# Side-chain swaps in a minibinder against a Pseudomonadota antitoxin

The target was an antitoxin from Pseudomonadota.

Target sequence: MNVVTFSELRAQLKKILDLSADQHEPVVVKRPNKETMVILSLRDFEALKETAYLLSNEANAARLRQSIRSLKQGKAQKKKLMED

Starting binder sequence: SKSEAFYDFLEKNIDVFVKVINGDFSEETIKEMVEVKKELGMTKKQQEVFDTLLEAALKHPKTKKLAGQLLVPYLIKVKIKKLSQ

The two are predicted to dock like this:
């Protein structure tokens, strides 16, 4: 259950929070004439931020790009040899 | 293979992902992120999560970087989940 109204959240608060945490899925809360809200467990929030940190580091991003390029070059060369 | 598909996804999108994580939401960057949403074949519920985070980034300059830092890992999580099915 990823999208709920405020009334649904209020009526089933424990169930929705427990399901969100157990299934590791954000809950979107729609409110009349107010900003939409997102609820995450602390564990899921920290996991998403850790991924963002690893990708925001210029050295790690550069190493990732280089690793992907090397993998593709190796696969392309192996495929060409198999076809010949 | 599943790992080939994942690496292709990352290579195609890594530059826009780095921009978004760092809070860079130019019109072209937004267009590219919408194309990633379409490519992923997200469920309706997943699309609402994406739309909410993108809207937060566009409406709230002070939280733009945080919204991007949640949006990109979420898309990666969705891709991994799709490849695991």
């Amino acid at each position: 259950m990823n999208v709920v109204t405020f009334s649904e959240l209020r009526a089933q608060l424990k169930k929705i929070l427990d399901l969100s945490a157990d299934q590791h899925e954000p809950v979107v809360v729609k409110r009349p004439n107010k900003e939409t809200m997102v609820i995450l467990s602390l564990r899921d929030f920290e996991a998403l931020k850790e991924t963002a940190y690893l990708l925001s580091n210029e050295a790690n991003a550069a190493r990732l790009r280089q690793s992907i390029r090397s993998l593709k070059q190796g696969k392309a060369q192996k495929k060409k040899l198999m076809e010949d | 293979s599943k790992s080939e598909a994942f690496y292709d996804f990352l290579e195609k999108n890594i530059d826009v992902f780095v921009k978004v994580i760092n809070g860079d939401f130019s019109e072209e960057t937004i267009k590219e992120m919408v194309e990633v949403k379409k490519e992923l074949g997200m469920t309706k519920k997943q699309q609402e999560v994406f739309d909410t985070l993108l809207e937060a980034a566009l409406k709230h300059p002070k939280t733009k970087k945080l919204a991007g830092q949640l949006l990109v890992p979420y898309l990666i999580k969705v891709k991994i989940k799709k490849l695991s099915q």

All structures and binding outcomes described here were computed, not measured.

Trial 1. Y7F and I21Y were made in helix 1 of the starting binder, which served as the current lead and could not be placed reliably on the target. The variant was predicted to lose affinity and was dropped. Its placement was also uncertain, so no contact could explain the loss.

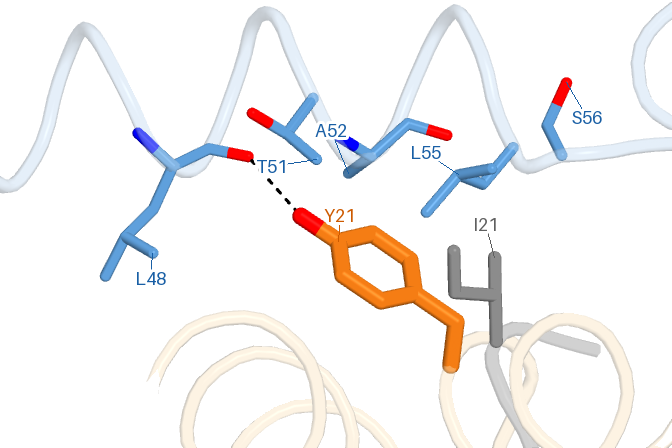
Binder swap I21Y near target L48, A52 and L55, with the old side chain gray, the new one orange and target residues blue. These views use one predicted model apiece and draw its polar contacts as dashes; a bond that most other predictions lack is treated as absent in the text.

Trial 2. E11R, D15W and V18I changed helix 1 positions that had no established partners. The variant was flagged as probably looser than the current lead. It removed acidic groups and added bulk, but without a dependable model of the complex the cause remained unclear.

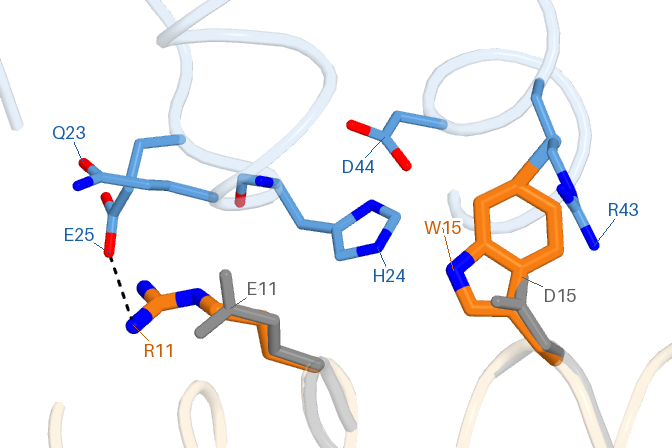
Binder swaps E11R and D15W near target H24, E25 and D44, with the old binder overlaid on the new pose.

Trial 3. L66V and Q69G shortened side chains in binder helix 4, whose contacts were likewise unknown. The change was computed to be affinity-neutral. The binding mode stayed unresolved, and the starting design remained the current lead.

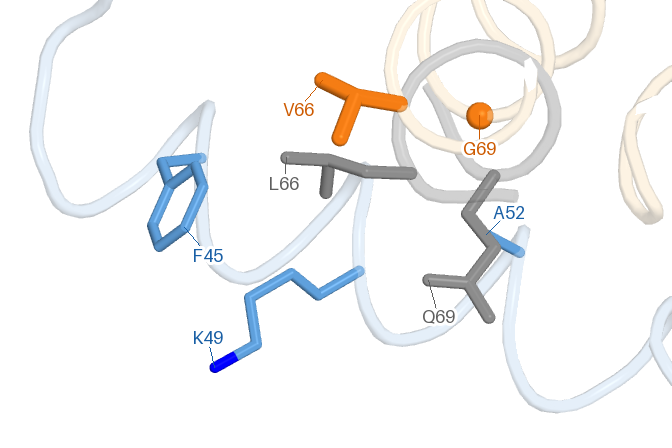
Binder swaps L66V and Q69G near target F45, K49 and A52.

Trial 4. H60E put an acid in the binder loop between helices 3 and 4, where histidine had no known partner. The swap was predicted to leave the binder better able to bind, and it was carried forward. The complex could now be modelled, but E60 made no persistent target contact, so the contacts did not explain the gain.

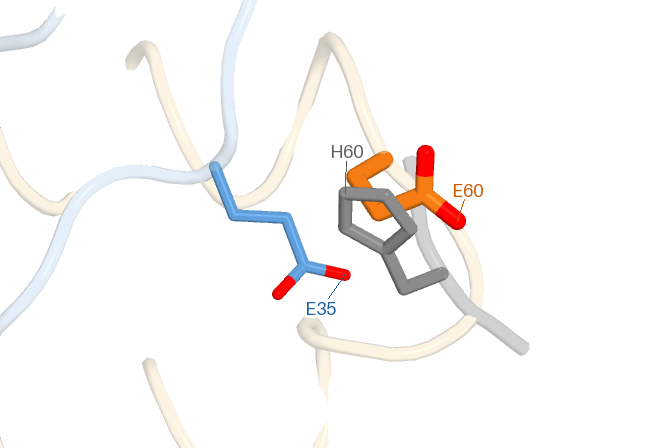
Binder swap H60E near target E35.

Trial 5. P73Y and K81Y were made in binder helix 4, where P73 lay against target L48 and T51 and K81 formed a salt bridge with target E25. Predicted affinity improved, and both swaps were kept. Y73 hydrogen-bonded to target D44 and rested on target A47 and L48, while Y81 found no stable partner. Position 73 was the likelier source of the gain, since tyrosine offers both a nonpolar ring and a hydroxyl, and removing proline can steady a helix. Neither swap was tested alone.

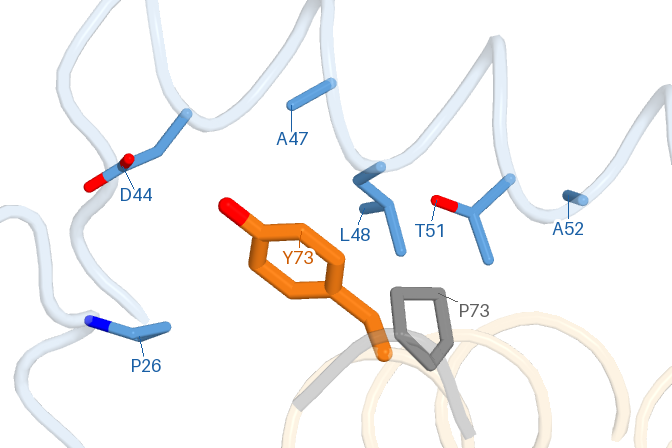
Binder swap P73Y near target D44, A47, L48 and T51.

Trial 6. I21V, E48R and L70Y were combined. Binder I21 had touched target L55, binder E48 target V3, and binder L70 target V38 and L48. The variant was expected to keep the affinity of the current lead and was not adopted. V21 added target A52 and S56, R48 only grazed target V3, and Y70 traded target V38 for P26. Gains and losses may have cancelled.

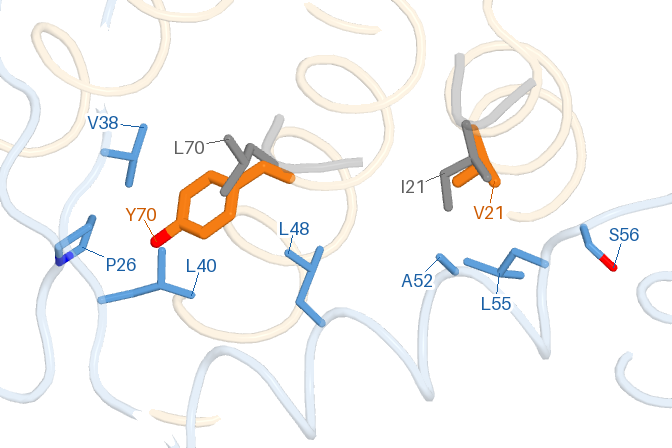
Binder swaps L70Y and I21V near target P26, V38, L48, A52 and L55.

Trial 7. K45L changed a helix 3 residue with no lasting target contact, and Y73Q replaced the tyrosine that engaged target D44, A47 and L48. The pair was flagged as probably looser than the current lead. Binder L45 remained unengaged, and Q73 kept only target L48. Loss of the ring and its hydrogen bond was a plausible cause.

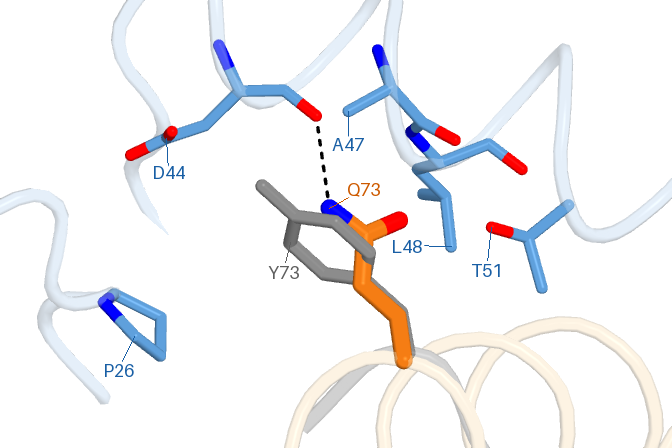
Binder swap Y73Q near target D44, A47 and L48.

Trial 8. E4M altered a helix 1 residue that had no regular partner, and E48K reversed the charge of a helix 3 residue lying on target V3. The change was computed to enhance affinity, and the variant became the current lead. Binder M4 packed against target K72, and binder K48 still lay on target V3. Methionine may have helped by covering the nonpolar stem of the target lysine, although the charge changes could also have contributed.

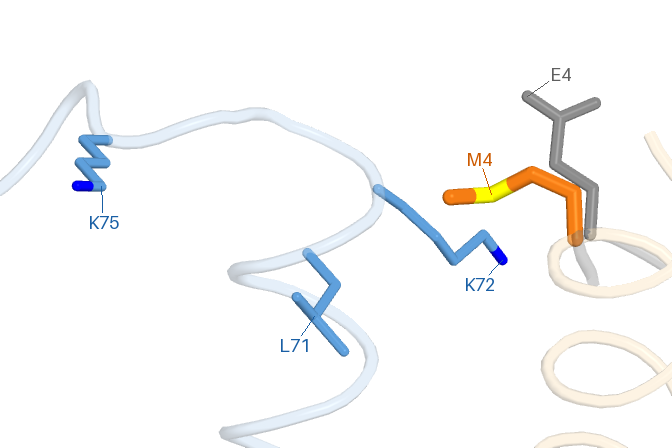
Binder swap E4M near target L71, K72 and K75.

Trial 9. I21L and E60D were tested together. Binder I21 touched target L55, while E60 in the current lead now lay against target E35 and hydrogen-bonded to target T36, including its backbone. The variant was predicted to be less able to bind. L21 added target A52 and S56, but D60 lost the hydrogen bonds and stayed near the like charge of target E35. Aspartate was probably too short to reach the threonine, leaving the repulsion uncompensated.

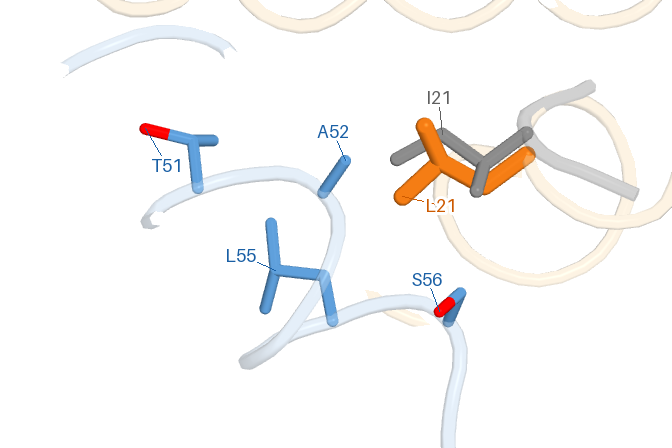
Binder swap I21L near target A52, L55 and S56.

Trial 10. S3I in helix 1 and V34K in helix 2 replaced binder residues with no consistent target contact. Predicted affinity stayed about as it was, and neither swap was kept. The new side chains were also unengaged, as would be expected of positions outside the interface.

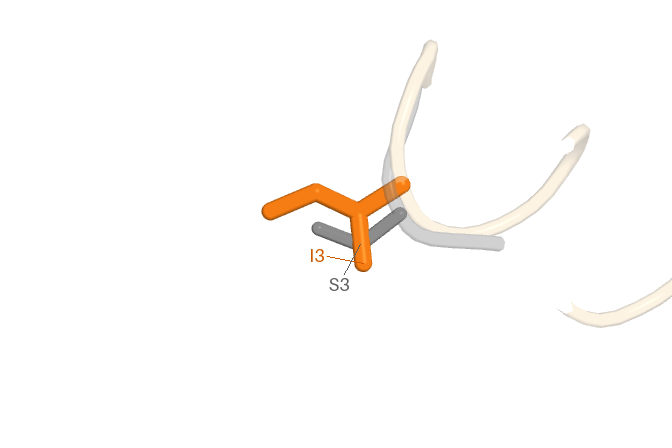
Binder swap S3I, with no target residue close enough to draw.

Trial 11. K48F replaced the binder lysine on target V3, and Y73V replaced the tyrosine on target D44, A47 and L48. The variant was predicted to lose a great deal of affinity, and it could no longer be placed with confidence. Valine lacks the reach and hydroxyl of tyrosine and favors helices poorly, but the bulky F48 may have shared the blame.

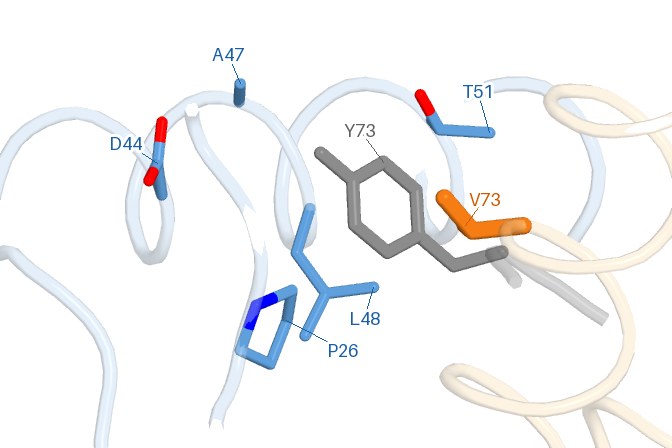
Binder swap Y73V near target D44, A47 and L48.

Trial 12. D15T, E60L and Y73L replaced binder residues that formed, respectively, a salt bridge with target R65, hydrogen bonds with target T36, and the contacts around target D44 and L48. The variant was flagged as probably far looser than the current lead. No reliable binding mode remained. Stripping polar anchors from several regions at once was the likely cause, though their shares could not be separated.

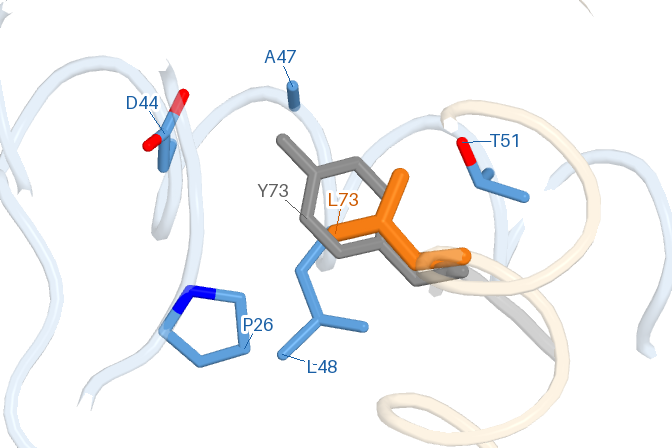
Binder swap Y73L near target D44, A47 and L48.

Trial 13. Y73H and Y74L changed neighboring tyrosines in binder helix 4, the first bonded to target D44 and the second resting on target M1. The change was computed to reduce affinity. H73 retained target A47 and L48, and L74 retained target M1, but the hydrogen bond disappeared. This suggested that a shorter ring could not fully stand in for Y73.

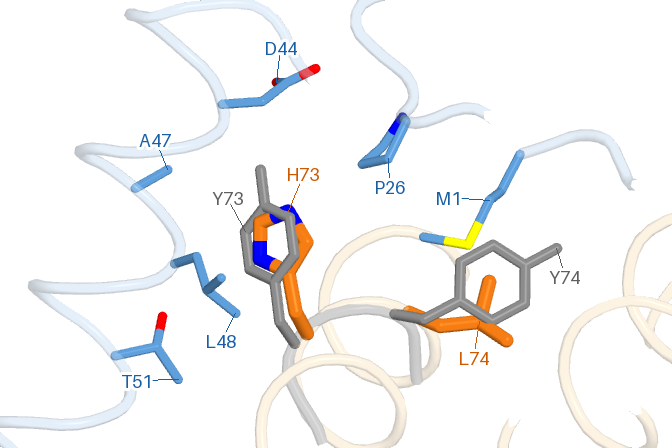
Binder swaps Y73H and Y74L near target M1, D44, A47 and L48.

Trial 14. L66F, Y73W and Y74H were combined in helix 4. Binder L66 had only brushed target L48, Y73 engaged target D44, A47 and L48, and Y74 lay on target M1. The variant was predicted to bind less well. F66 packed against target L48, and H74 barely reached target M1. W73 touched target P26, D44 and L48 without hydrogen bonding, so greater bulk apparently did not make up for the tyrosine's fit.

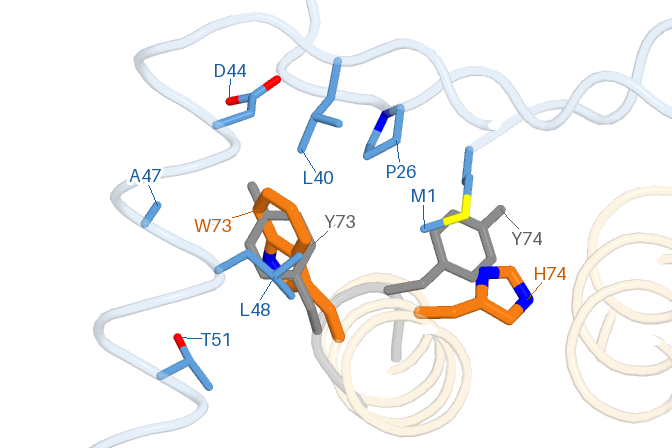
Binder swaps Y73W and Y74H near target M1, P26, D44 and L48.

Trial 15. Y7L and Y74W replaced binder tyrosines that lay on target I68 and L71 and on target M1, respectively. Predicted affinity was essentially unchanged, and the current lead stood. L7 added target K72 and W74 added target E25, while binder Y73 lost its hydrogen bond to target D44. The extra packing may have offset that loss, and the bond itself appeared not to be indispensable.

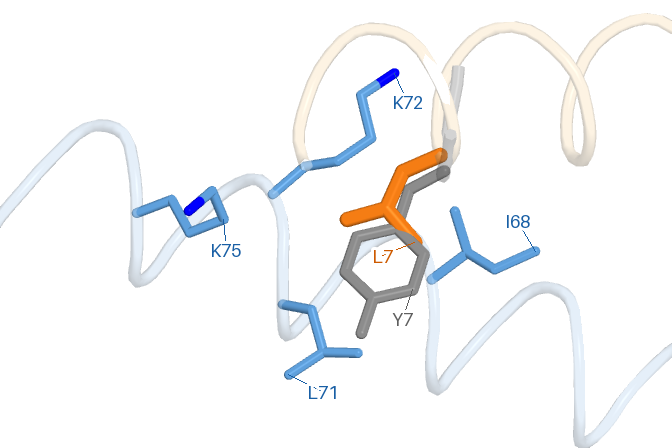
Binder swap Y7L near target I68, L71 and K72.

Trial 16. V16L, K59N and Y81K changed binder residues that lacked stable target contacts, the last swap restoring the original lysine. The variant was expected to gain affinity, and all three swaps were carried forward. L16 and N59 remained unengaged, but K81 formed a salt bridge with target E25 and a hydrogen bond to the backbone of target Q23. Binder Y74 shifted from target M1 to E25 and P26. A positive charge beside the target glutamate was the most evident explanation, although it was not isolated.

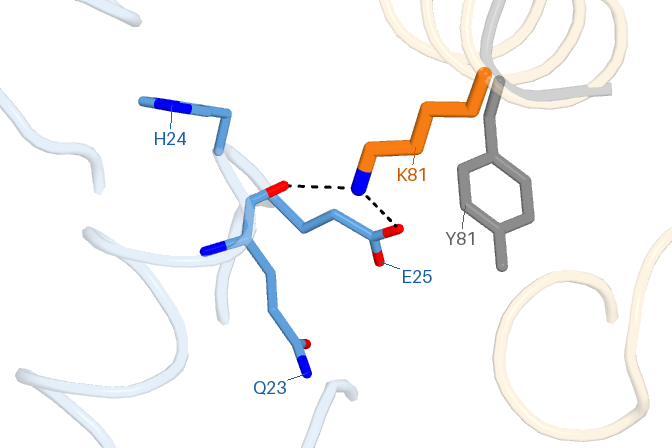
Binder swap Y81K near target Q23, H24 and E25.

Trial 17. Y7L, I21V and L66F were combined. Binder Y7 had touched target I68 and L71, I21 had touched target L55, and L66 had no persistent partner. The variant was flagged as probably tighter and became the current lead. L7 added target K72, V21 added target A52, and F66 settled against target F45 and L48. Broader nonpolar packing probably helped. Each swap had appeared earlier in a neutral or unfavorable variant, so its predicted value seemed to depend on the accompanying swaps.

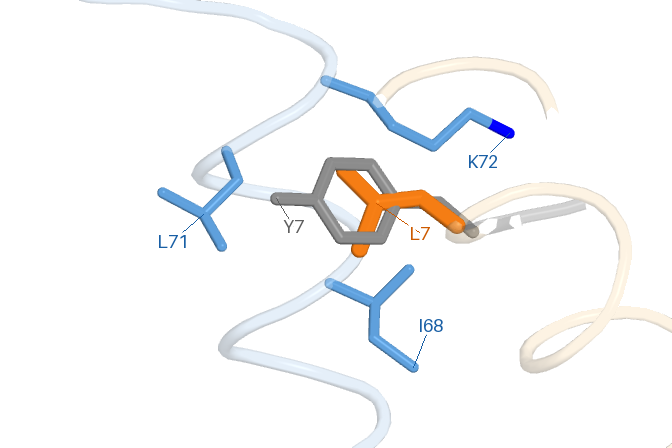
Binder swap Y7L near target I68, L71 and K72.

Trial 18. E60S replaced the binder glutamate bonded to target T36, and Y74W replaced the tyrosine resting on target P26. The change was computed to reduce affinity. S60 lost steady contact with the target, W74 moved to target M1, and binder A56 no longer touched target T36. As with aspartate, a short side chain at position 60 probably could not reach the target loop.

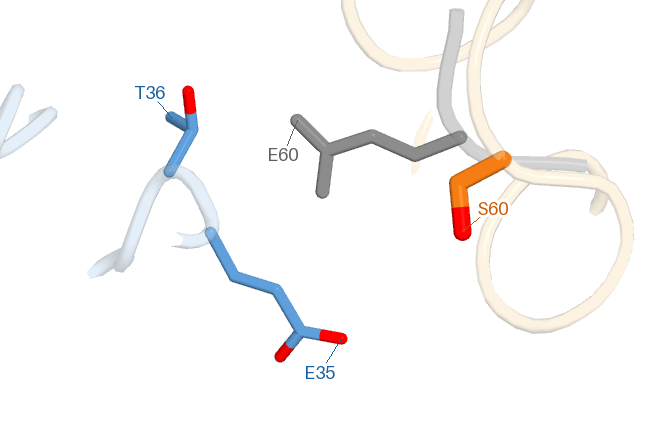
Binder swap E60S near target E35 and T36.

Trial 19. D8E, D15Q and K77R were tested together. Binder D8 formed a salt bridge with target K72, D15 formed one with target R65 while lying near target E58, and K77 rested on target H24. The variant was predicted to be about as able to bind as the current lead and was not adopted. E8 and Q15 made only glancing contacts, and R77 stayed on target H24. The salt bridges may have been worth little, or relief of the repulsion from target E58 may have offset their loss.

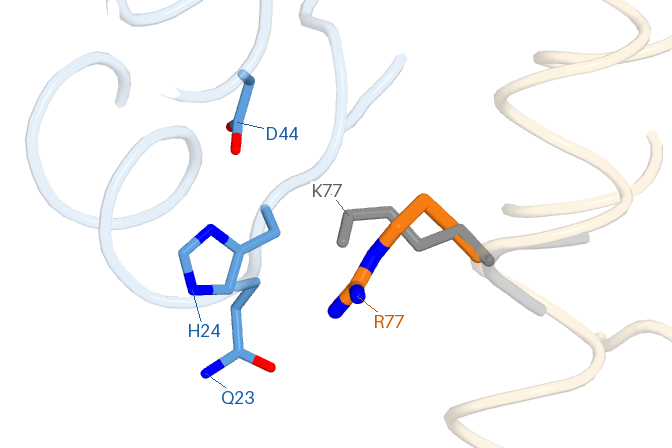
Binder swap K77R near target Q23, H24 and D44.

The best design came from trial 17 and carried E4M, Y7L, V16L, I21V, E48K, K59N, H60E, L66F and P73Y. It was predicted to bind far better than the starting design, with a confidently modelled interface.

Final binder sequence: SKSMAFLDFLEKNIDLFVKVVNGDFSEETIKEMVEVKKELGMTKKQQKVFDTLLEAALNEPKTKKFAGQLLVYYLIKVKIKKLSQ

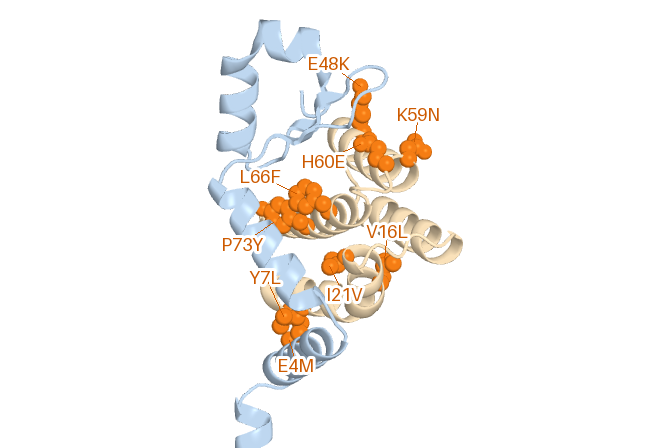
The final complex, with the target pale blue, the binder pale orange and side chains that differ from the start shown as orange spheres.

The predictions favored nonpolar side chains along binder helix 1, where M4, L7, L10, I14, F17, V18 and V21 covered the target's helical surface from A52 to K72. Binder helix 3 met target V3 and V28 through K48, V49, T52 and L53. In helix 4, F66, L70 and Y73 gathered around target L48, and Y74 rested on target P26.

Among polar groups, the predictions favored tyrosine at binder position 73 for target D44, a glutamate at 60 long enough to reach target T36, and lysine at 81 for target E25. Binder acids at 8, 11 and 15 paired with target K72 and R65, although the pairings at 8 and 15 appeared dispensable. The changes to avoid were replacing Y73 and making E60 shorter or nonpolar. Every such variant lost predicted affinity, though each also carried other swaps.